Target, an anti-sigma factor antagonist from Alphaproteobacteria: MDYTVHTAADGLRVTLSGRMTLIDHEKFRNVVDAIEKAEGTVCIFDLTKLEFVDSSGLGMFLIARDVALPKKMEIELFGAQESVKRILQIAKFQTLFRVTP

Starting binder, a 94-residue minibinder: SEEFFEKILESNPIAKELVDFFKNGDYKKLAKKLNEVLEKKISGKEDLEISFALNYAIEENEDYFSDKKVDEMGSPALKALVELDYQALRFLSQ

Co-folded model of the target and the binder:
Amino acid sequence: MDYTVHTAADGLRVTLSGRMTLIDHEKFRNVVDAIEKAEGTVCIFDLTKLEFVDSSGLGMFLIARDVALPKKMEIELFGAQESVKRILQIAKFQTLFRVTP
Amino acid sequence: SEEFFEKILESNPIAKELVDFFKNGDYKKLAKKLNEVLEKKISGKEDLEISFALNYAIEENEDYFSDKKVDEMGSPALKALVELDYQALRFLSQ
């Protein structure tokens, strides 16, 4: 998976692309570090370019939530497509995150 | 590696049982057993072994996490697997 981080006054926007799997866990730690250091109240994951995510990739969003929740930063999962949208629905991520089209 | 996967299955009966449930499509039993493992709050190292073995077995089964496969697994099995992988990732972060 590839990522970009955009800092704004109200928080972070993180664009994810490609395939998000267990091999990406070390790379994703950079995203978690950015959330930990960020100011603001929102972290948006832009999933519009994410082609695939597995159970390990979903676990990484839970790691991000562990860091965001204590600092009262809301995580939004934005623009999930096709199989990514389906796995989020079956995993009931809408009960843990703000999930938006 | 396949060598490490086989060593886990030989030394970890829980991992063996969970992999067998996955391979046989026994997703209700998979979910039930995974939730029992998670409730016991076993060591992060054991969570990692089980996560590795399941992910290895899933990766050998082509088209894993396709819409069809995710639908067949259902919410209980998928949620339990995500929770296990999350616990393994937490251990790796230490």

The site on the target is largely helical. It includes a nonpolar stretch from Leu58 to Ile63, with His25, Ser55, Ser56 and Asp66 around it, and a second patch formed by Ile87, Ile90 and Ala91 near Arg86. The binder lays its sixth helix across this surface, while its fifth helix and the preceding loop reach the target's Phe52, Arg86 and Ile87. All structures and binding outcomes here are computed, not measured. Each variant is compared with its parent, the best design up to that point.

The first variant has lysine in place of Gly74, and its predicted affinity falls far below the parent's. This binder glycine lies in the loop before the sixth helix and only grazes the target's Ile90. The variant has no reliable modelled pose, so contacts cannot explain the loss, but the turn may need glycine's backbone freedom.

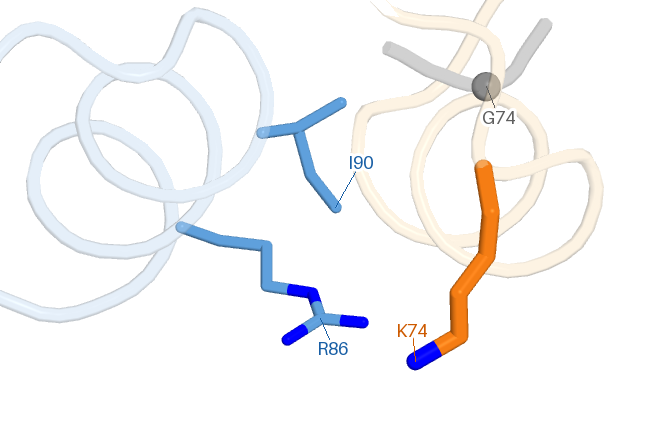
Lysine (orange) in place of Gly74 (gray), laid onto the parent's pose, with the target's Arg86 and Ile90 in blue. Here and below, any dashes link polar atoms that lie close in one sampled model; the text follows the consensus of the predictions, so the two can differ.

With arginine in place of Asp67, lysine in place of Val70 and threonine in place of Leu89, the prediction is much poorer binding. Binder position 67 loses the target's Arg86, and position 70 loses Ile87 and Ile90. Leu89, in the sixth helix, spans the target's His25, Gly59, Met60 and Ile63, whereas threonine reaches only Ile63. Lost nonpolar packing is a plausible cause, though no single edit can be blamed.

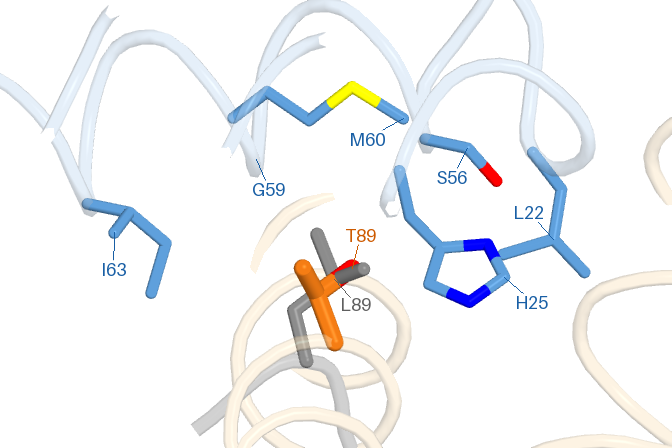
Threonine in place of Leu89, with the target's His25, Gly59, Met60 and Ile63.

With glutamate in place of Val70, the target is expected to be held more weakly. Valine in the binder's fifth helix rests against the target's Ile87 and Ile90, while glutamate makes no lasting contact. The binder's Phe65 also loses Phe52, Asp54 and Ser55, although its Glu59 gains a salt bridge with Arg19. A charge probably suits the two isoleucines poorly.

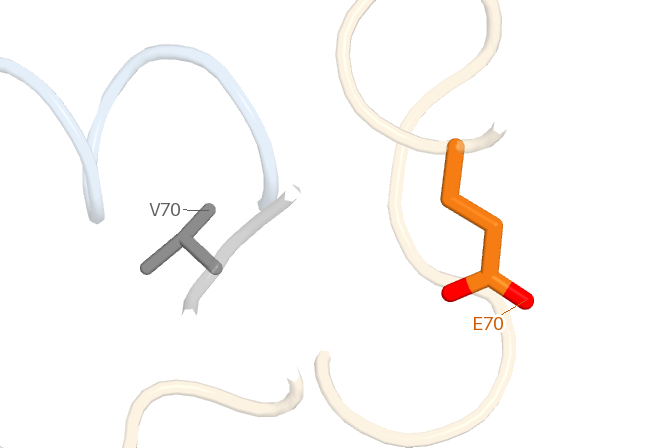
Glutamate in place of Val70, with the parent laid onto the new pose and no target residue close enough to draw.

The variant with asparagine in place of Leu89 shows far poorer predicted binding. Like threonine, asparagine keeps only the target's Ile63 and gives up His25, Gly59 and Met60. Since this edit comes alone, it suggests that the site depends on leucine's nonpolar bulk, which can fill the space over a glycine.

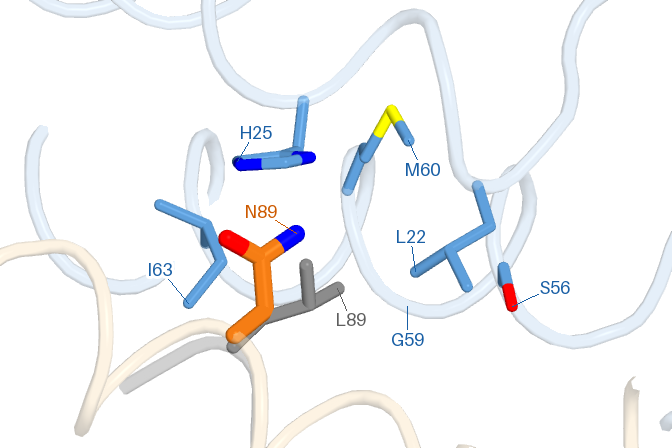
Asparagine in place of Leu89, with the target's His25, Gly59, Met60 and Ile63.

With alanine in place of Glu83, the target should be bound about as well as by the parent, according to the prediction. The glutamate, in the binder's sixth helix, only brushes the target's Leu62, and alanine makes no steady contact. The position appears peripheral.

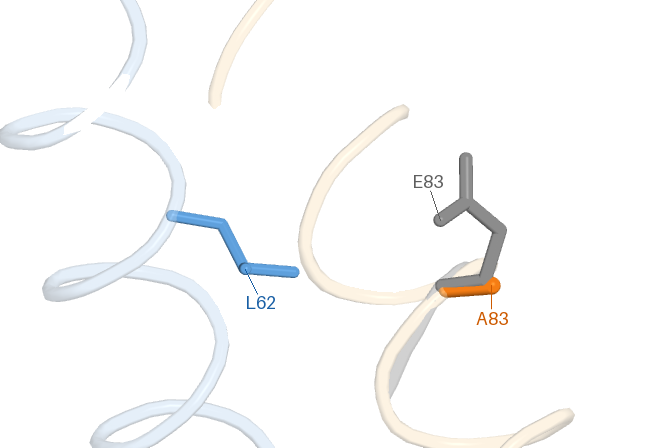
Alanine in place of Glu83, with the target's Leu62.

Leucine in place of Asp67 gives a computed affinity close to the parent's. This binder loop residue still lies against the target's Arg86 and now also touches Ser83. The negative charge seems unnecessary despite the nearby arginine.

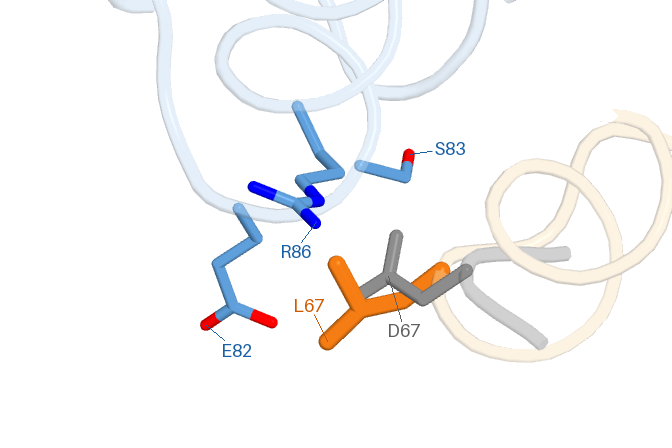
Leucine in place of Asp67, with the target's Glu82, Ser83 and Arg86.

For glutamine in place of Asp67, predicted binding is essentially unaffected. Glutamine reaches the target's Ser83 and Arg86 as leucine does, and the binder's Glu59 comes close to the like-charged Asp54 of the target. Acidic, nonpolar and neutral polar side chains thus serve about equally at position 67.

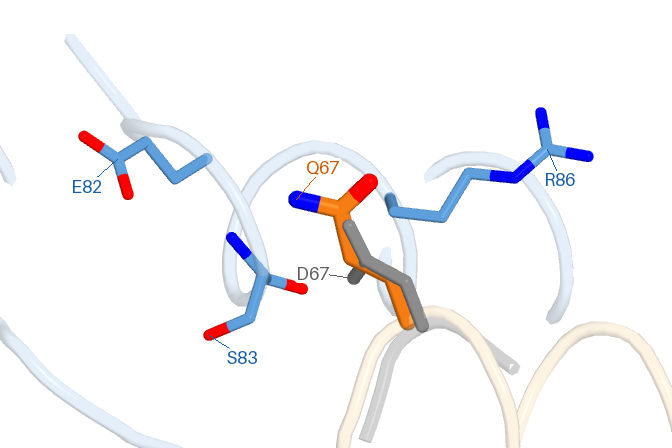
Glutamine in place of Asp67, with the target's Glu82, Ser83 and Arg86.

With valine in place of Ser75, methionine in place of Tyr86 and histidine in place of Leu89, the modelled hold on the target is far weaker. All three lie in the binder's sixth helix. In the parent, Ser75 hydrogen-bonds to the backbone of the target's Ile90, and Tyr86 covers Leu62 and Ile63 while hydrogen-bonding to Asp66. No dependable pose emerges for the variant. Losing Leu89 could be enough, given the asparagine result, but the edits are not separated.

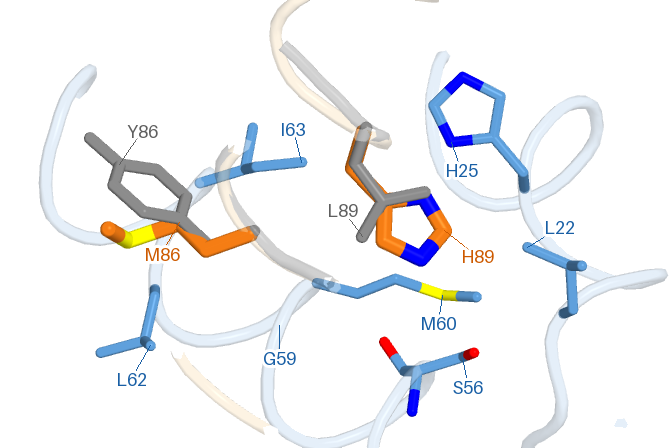
Histidine in place of Leu89 and methionine in place of Tyr86, with the target's His25, Gly59, Met60, Leu62 and Ile63.

The variant with threonine in place of Lys79, phenylalanine in place of Leu81 and methionine in place of Leu92 shows little change in predicted binding. Threonine keeps the target's Ala91 but loses Lys92, phenylalanine stays against Ser55, and methionine stays against His25. The sixth helix tolerates this combination, perhaps because most of its packing survives.

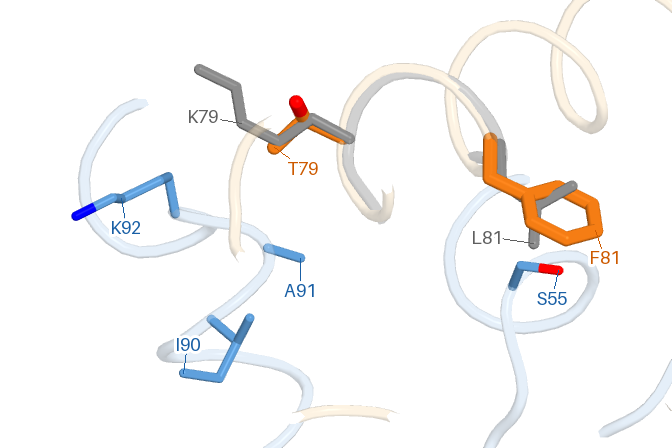
Threonine in place of Lys79 and phenylalanine in place of Leu81, with the target's Ser55, Ile90, Ala91 and Lys92.

Following isoleucine in place of Val70, the target is predicted to be bound about as well as before. The slightly larger side chain meets the same target residues, Ile87 and Ile90, with no evident benefit. The starting design is still the parent.

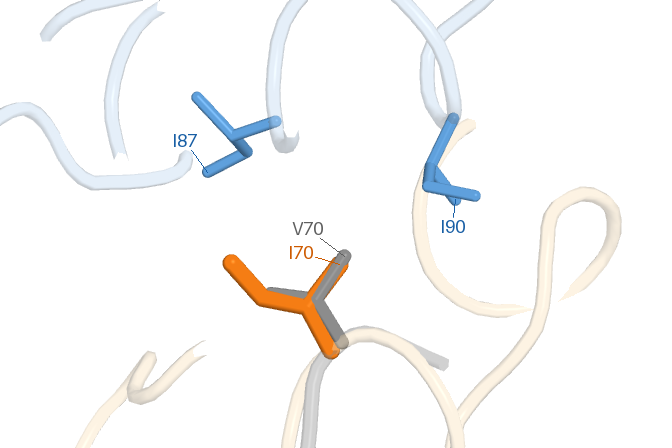
Isoleucine in place of Val70, with the target's Ile87 and Ile90.

Tyrosine in place of Phe5, glutamate in place of Asp71 and methionine in place of Lys79 together raise predicted affinity above the parent's. Binder position 5, in the first helix, has no steady target contact with either side chain. Glutamate keeps aspartate's salt bridge with the target's Arg86 and also reaches Ile90. Methionine lies against the target's Ala91 and Lys92 as lysine does, but without placing one positive charge near another. Either interface edit could help, and none of the three is isolated. All are carried forward in the new parent.

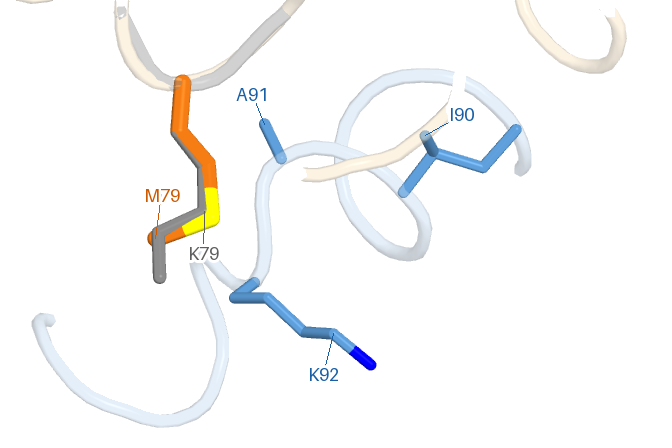
Methionine in place of Lys79, with the target's Ile90, Ala91 and Lys92.

For tyrosine in place of Arg90, the computed result is about the same binding. Both side chains extend from the binder's sixth helix onto the target's Ile63, so the aromatic ring seems to offer nothing beyond arginine's aliphatic stem.

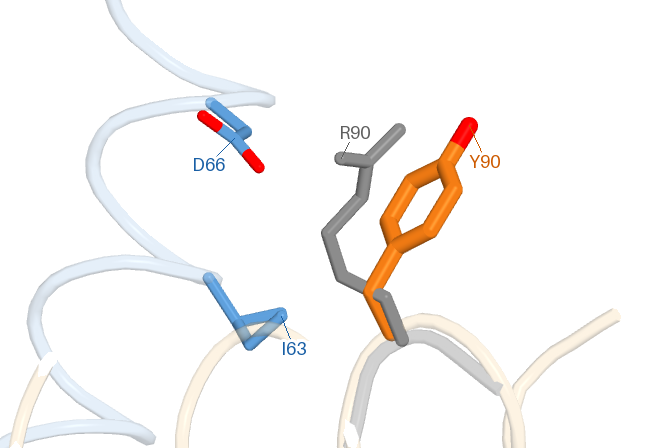
Tyrosine in place of Arg90, with the target's Ile63 and Asp66.

With alanine in place of Val70, the target is expected to be held about as tightly. Alanine only skims the target's Ile87 and Ile90. Taken with the isoleucine and glutamate variants, this suggests that avoiding charge matters more here than filling space.

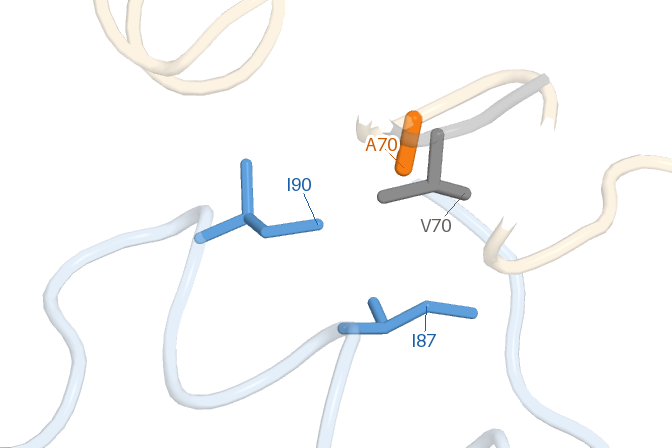
Alanine in place of Val70, with the target's Ile87 and Ile90.

The variant with methionine in place of Glu71 shows roughly unchanged predicted binding. It gives up the salt bridge with the target's Arg86 and keeps only slight contact with Ile90. That bridge therefore appears dispensable, possibly because water competes for exposed charges.

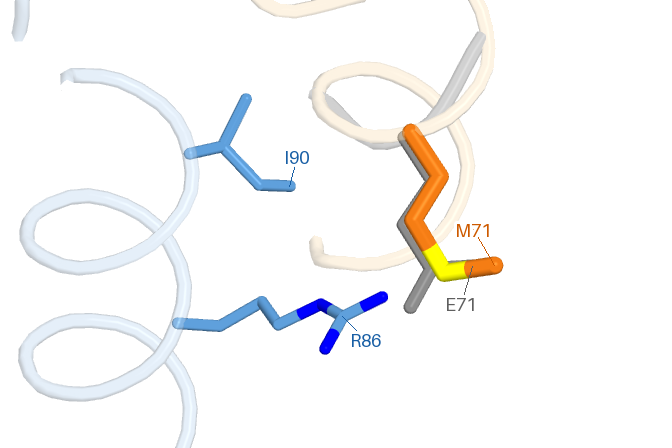
Methionine in place of Glu71, with the target's Arg86 and Ile90.

With lysine in place of Tyr86, the target is predicted to be bound better than by the parent. Lysine preserves the packing against the target's Leu62 and Ile63 and replaces the hydrogen bond to Asp66 with a salt bridge. The binder's Arg90 now pairs with Asp66 too, and its Val82 gains Leu62. A nonpolar stem with a positive tip probably suits this hydrophobic surface with its acidic edge. The edit is kept, and this variant becomes the parent.

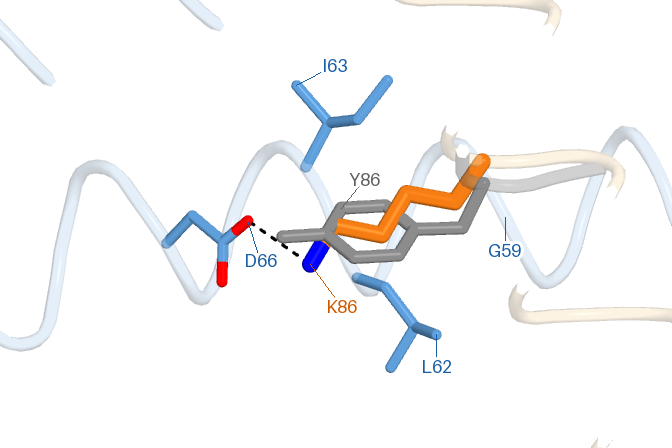
Lysine in place of Tyr86, with the target's Gly59, Leu62, Ile63 and Asp66.

Alanine in place of Ile42 lowers computed affinity sharply. Neither side chain at this binder loop position makes steady contact with the target. Elsewhere, the binder's Asp63 loses its salt bridge with Arg19, and its Ser66 loses Phe52 and a backbone hydrogen bond to Arg86, while positions 67, 70 and 85 gain contacts. The effect is presumably indirect, with the isoleucine supporting the binder's own fold.

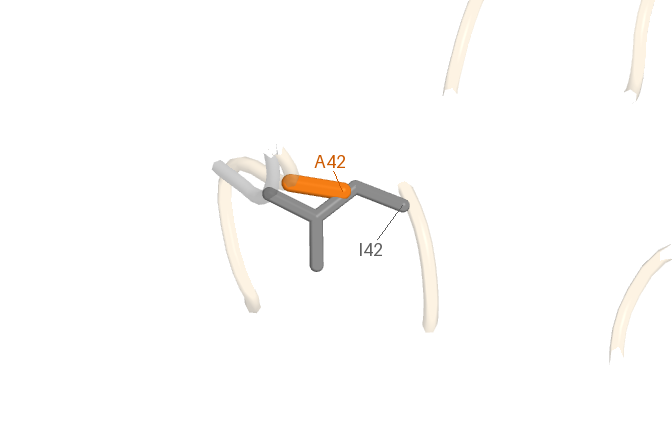
Alanine in place of Ile42, with no target residue close enough to draw.

For tryptophan in place of Lys68, histidine in place of Leu81 and histidine in place of Val82, the prediction is far poorer binding. In the parent, Lys68 of the fifth helix hardly meets the target's Arg86, Leu81 rests on Ser55, and Val82 sits among Ser55, Leu58, Leu62 and Phe93. The variant yields no trustworthy pose. A polar ring may fit badly in valine's mostly nonpolar pocket, but the other edits could contribute.

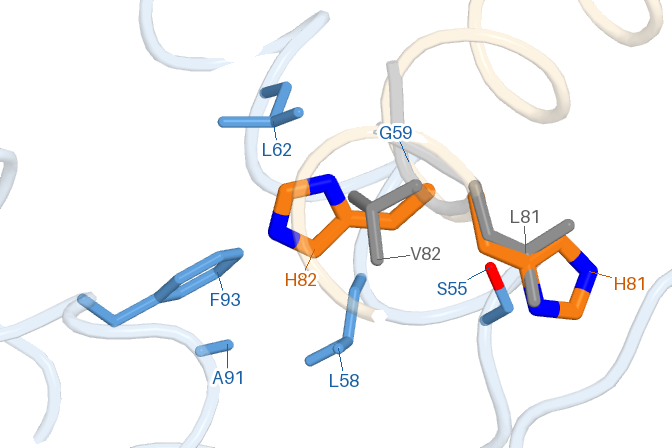
Histidines in place of Leu81 and Val82, with the target's Ser55, Leu58, Leu62, Ala91 and Phe93.

With isoleucine in place of Asn55, the modelled hold on the target is about equal to the parent's. The asparagine, in the binder's fourth helix, hydrogen-bonds to the target's Ser55, whereas isoleucine makes only glancing contact with Asp54, Ser55 and Ser56. This hydrogen bond seems to add little.

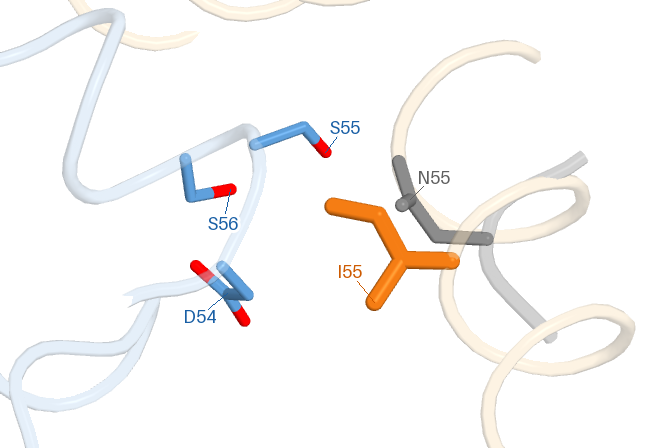
Isoleucine in place of Asn55, with the target's Asp54, Ser55 and Ser56.

The best design overall carries tyrosine in place of Phe5, glutamate in place of Asp71, methionine in place of Lys79 and lysine in place of Tyr86. It is predicted to bind better than the starting design, and its interface is modelled with confidence.

Final binder: SEEFYEKILESNPIAKELVDFFKNGDYKKLAKKLNEVLEKKISGKEDLEISFALNYAIEENEDYFSDKKVEEMGSPALMALVELDKQALRFLSQ

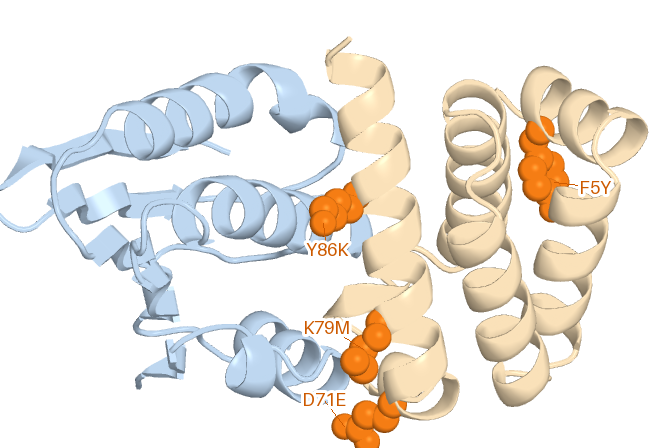
The final complex, with the target in pale blue, the binder in pale orange and the side chains that differ from the start as orange spheres.

The predictions favor a binder whose sixth helix covers the target's nonpolar surface and meets the charge at its edge. The clearest preferences are leucine at binder position 89, over the target's His25, Gly59, Met60 and Ile63, and lysine at 86, lying across Leu62 and Ile63 to reach Asp66 alongside the binder's Arg90. Val82 fills the pocket by the target's Leu58 and Phe93, though it is never edited alone. The binder's Phe65 and Leu78 supply further nonpolar packing, and its Ser75 and Asp85 hydrogen-bond to the target's Ile90 backbone and to Ser55 and Ser56, respectively; their individual worth is untested. Glu71 and Met79 are favored only as part of a group with Tyr5.

Binder position 70 accepts nonpolar side chains from alanine to isoleucine, and positions 55, 67, 71, 83 and 90 tolerate the alternatives tried. The predictions argue against a short polar residue at 89, a negative charge at 70, lysine in place of Gly74 and trimming Ile42, even though those last two positions have little or no contact with the target.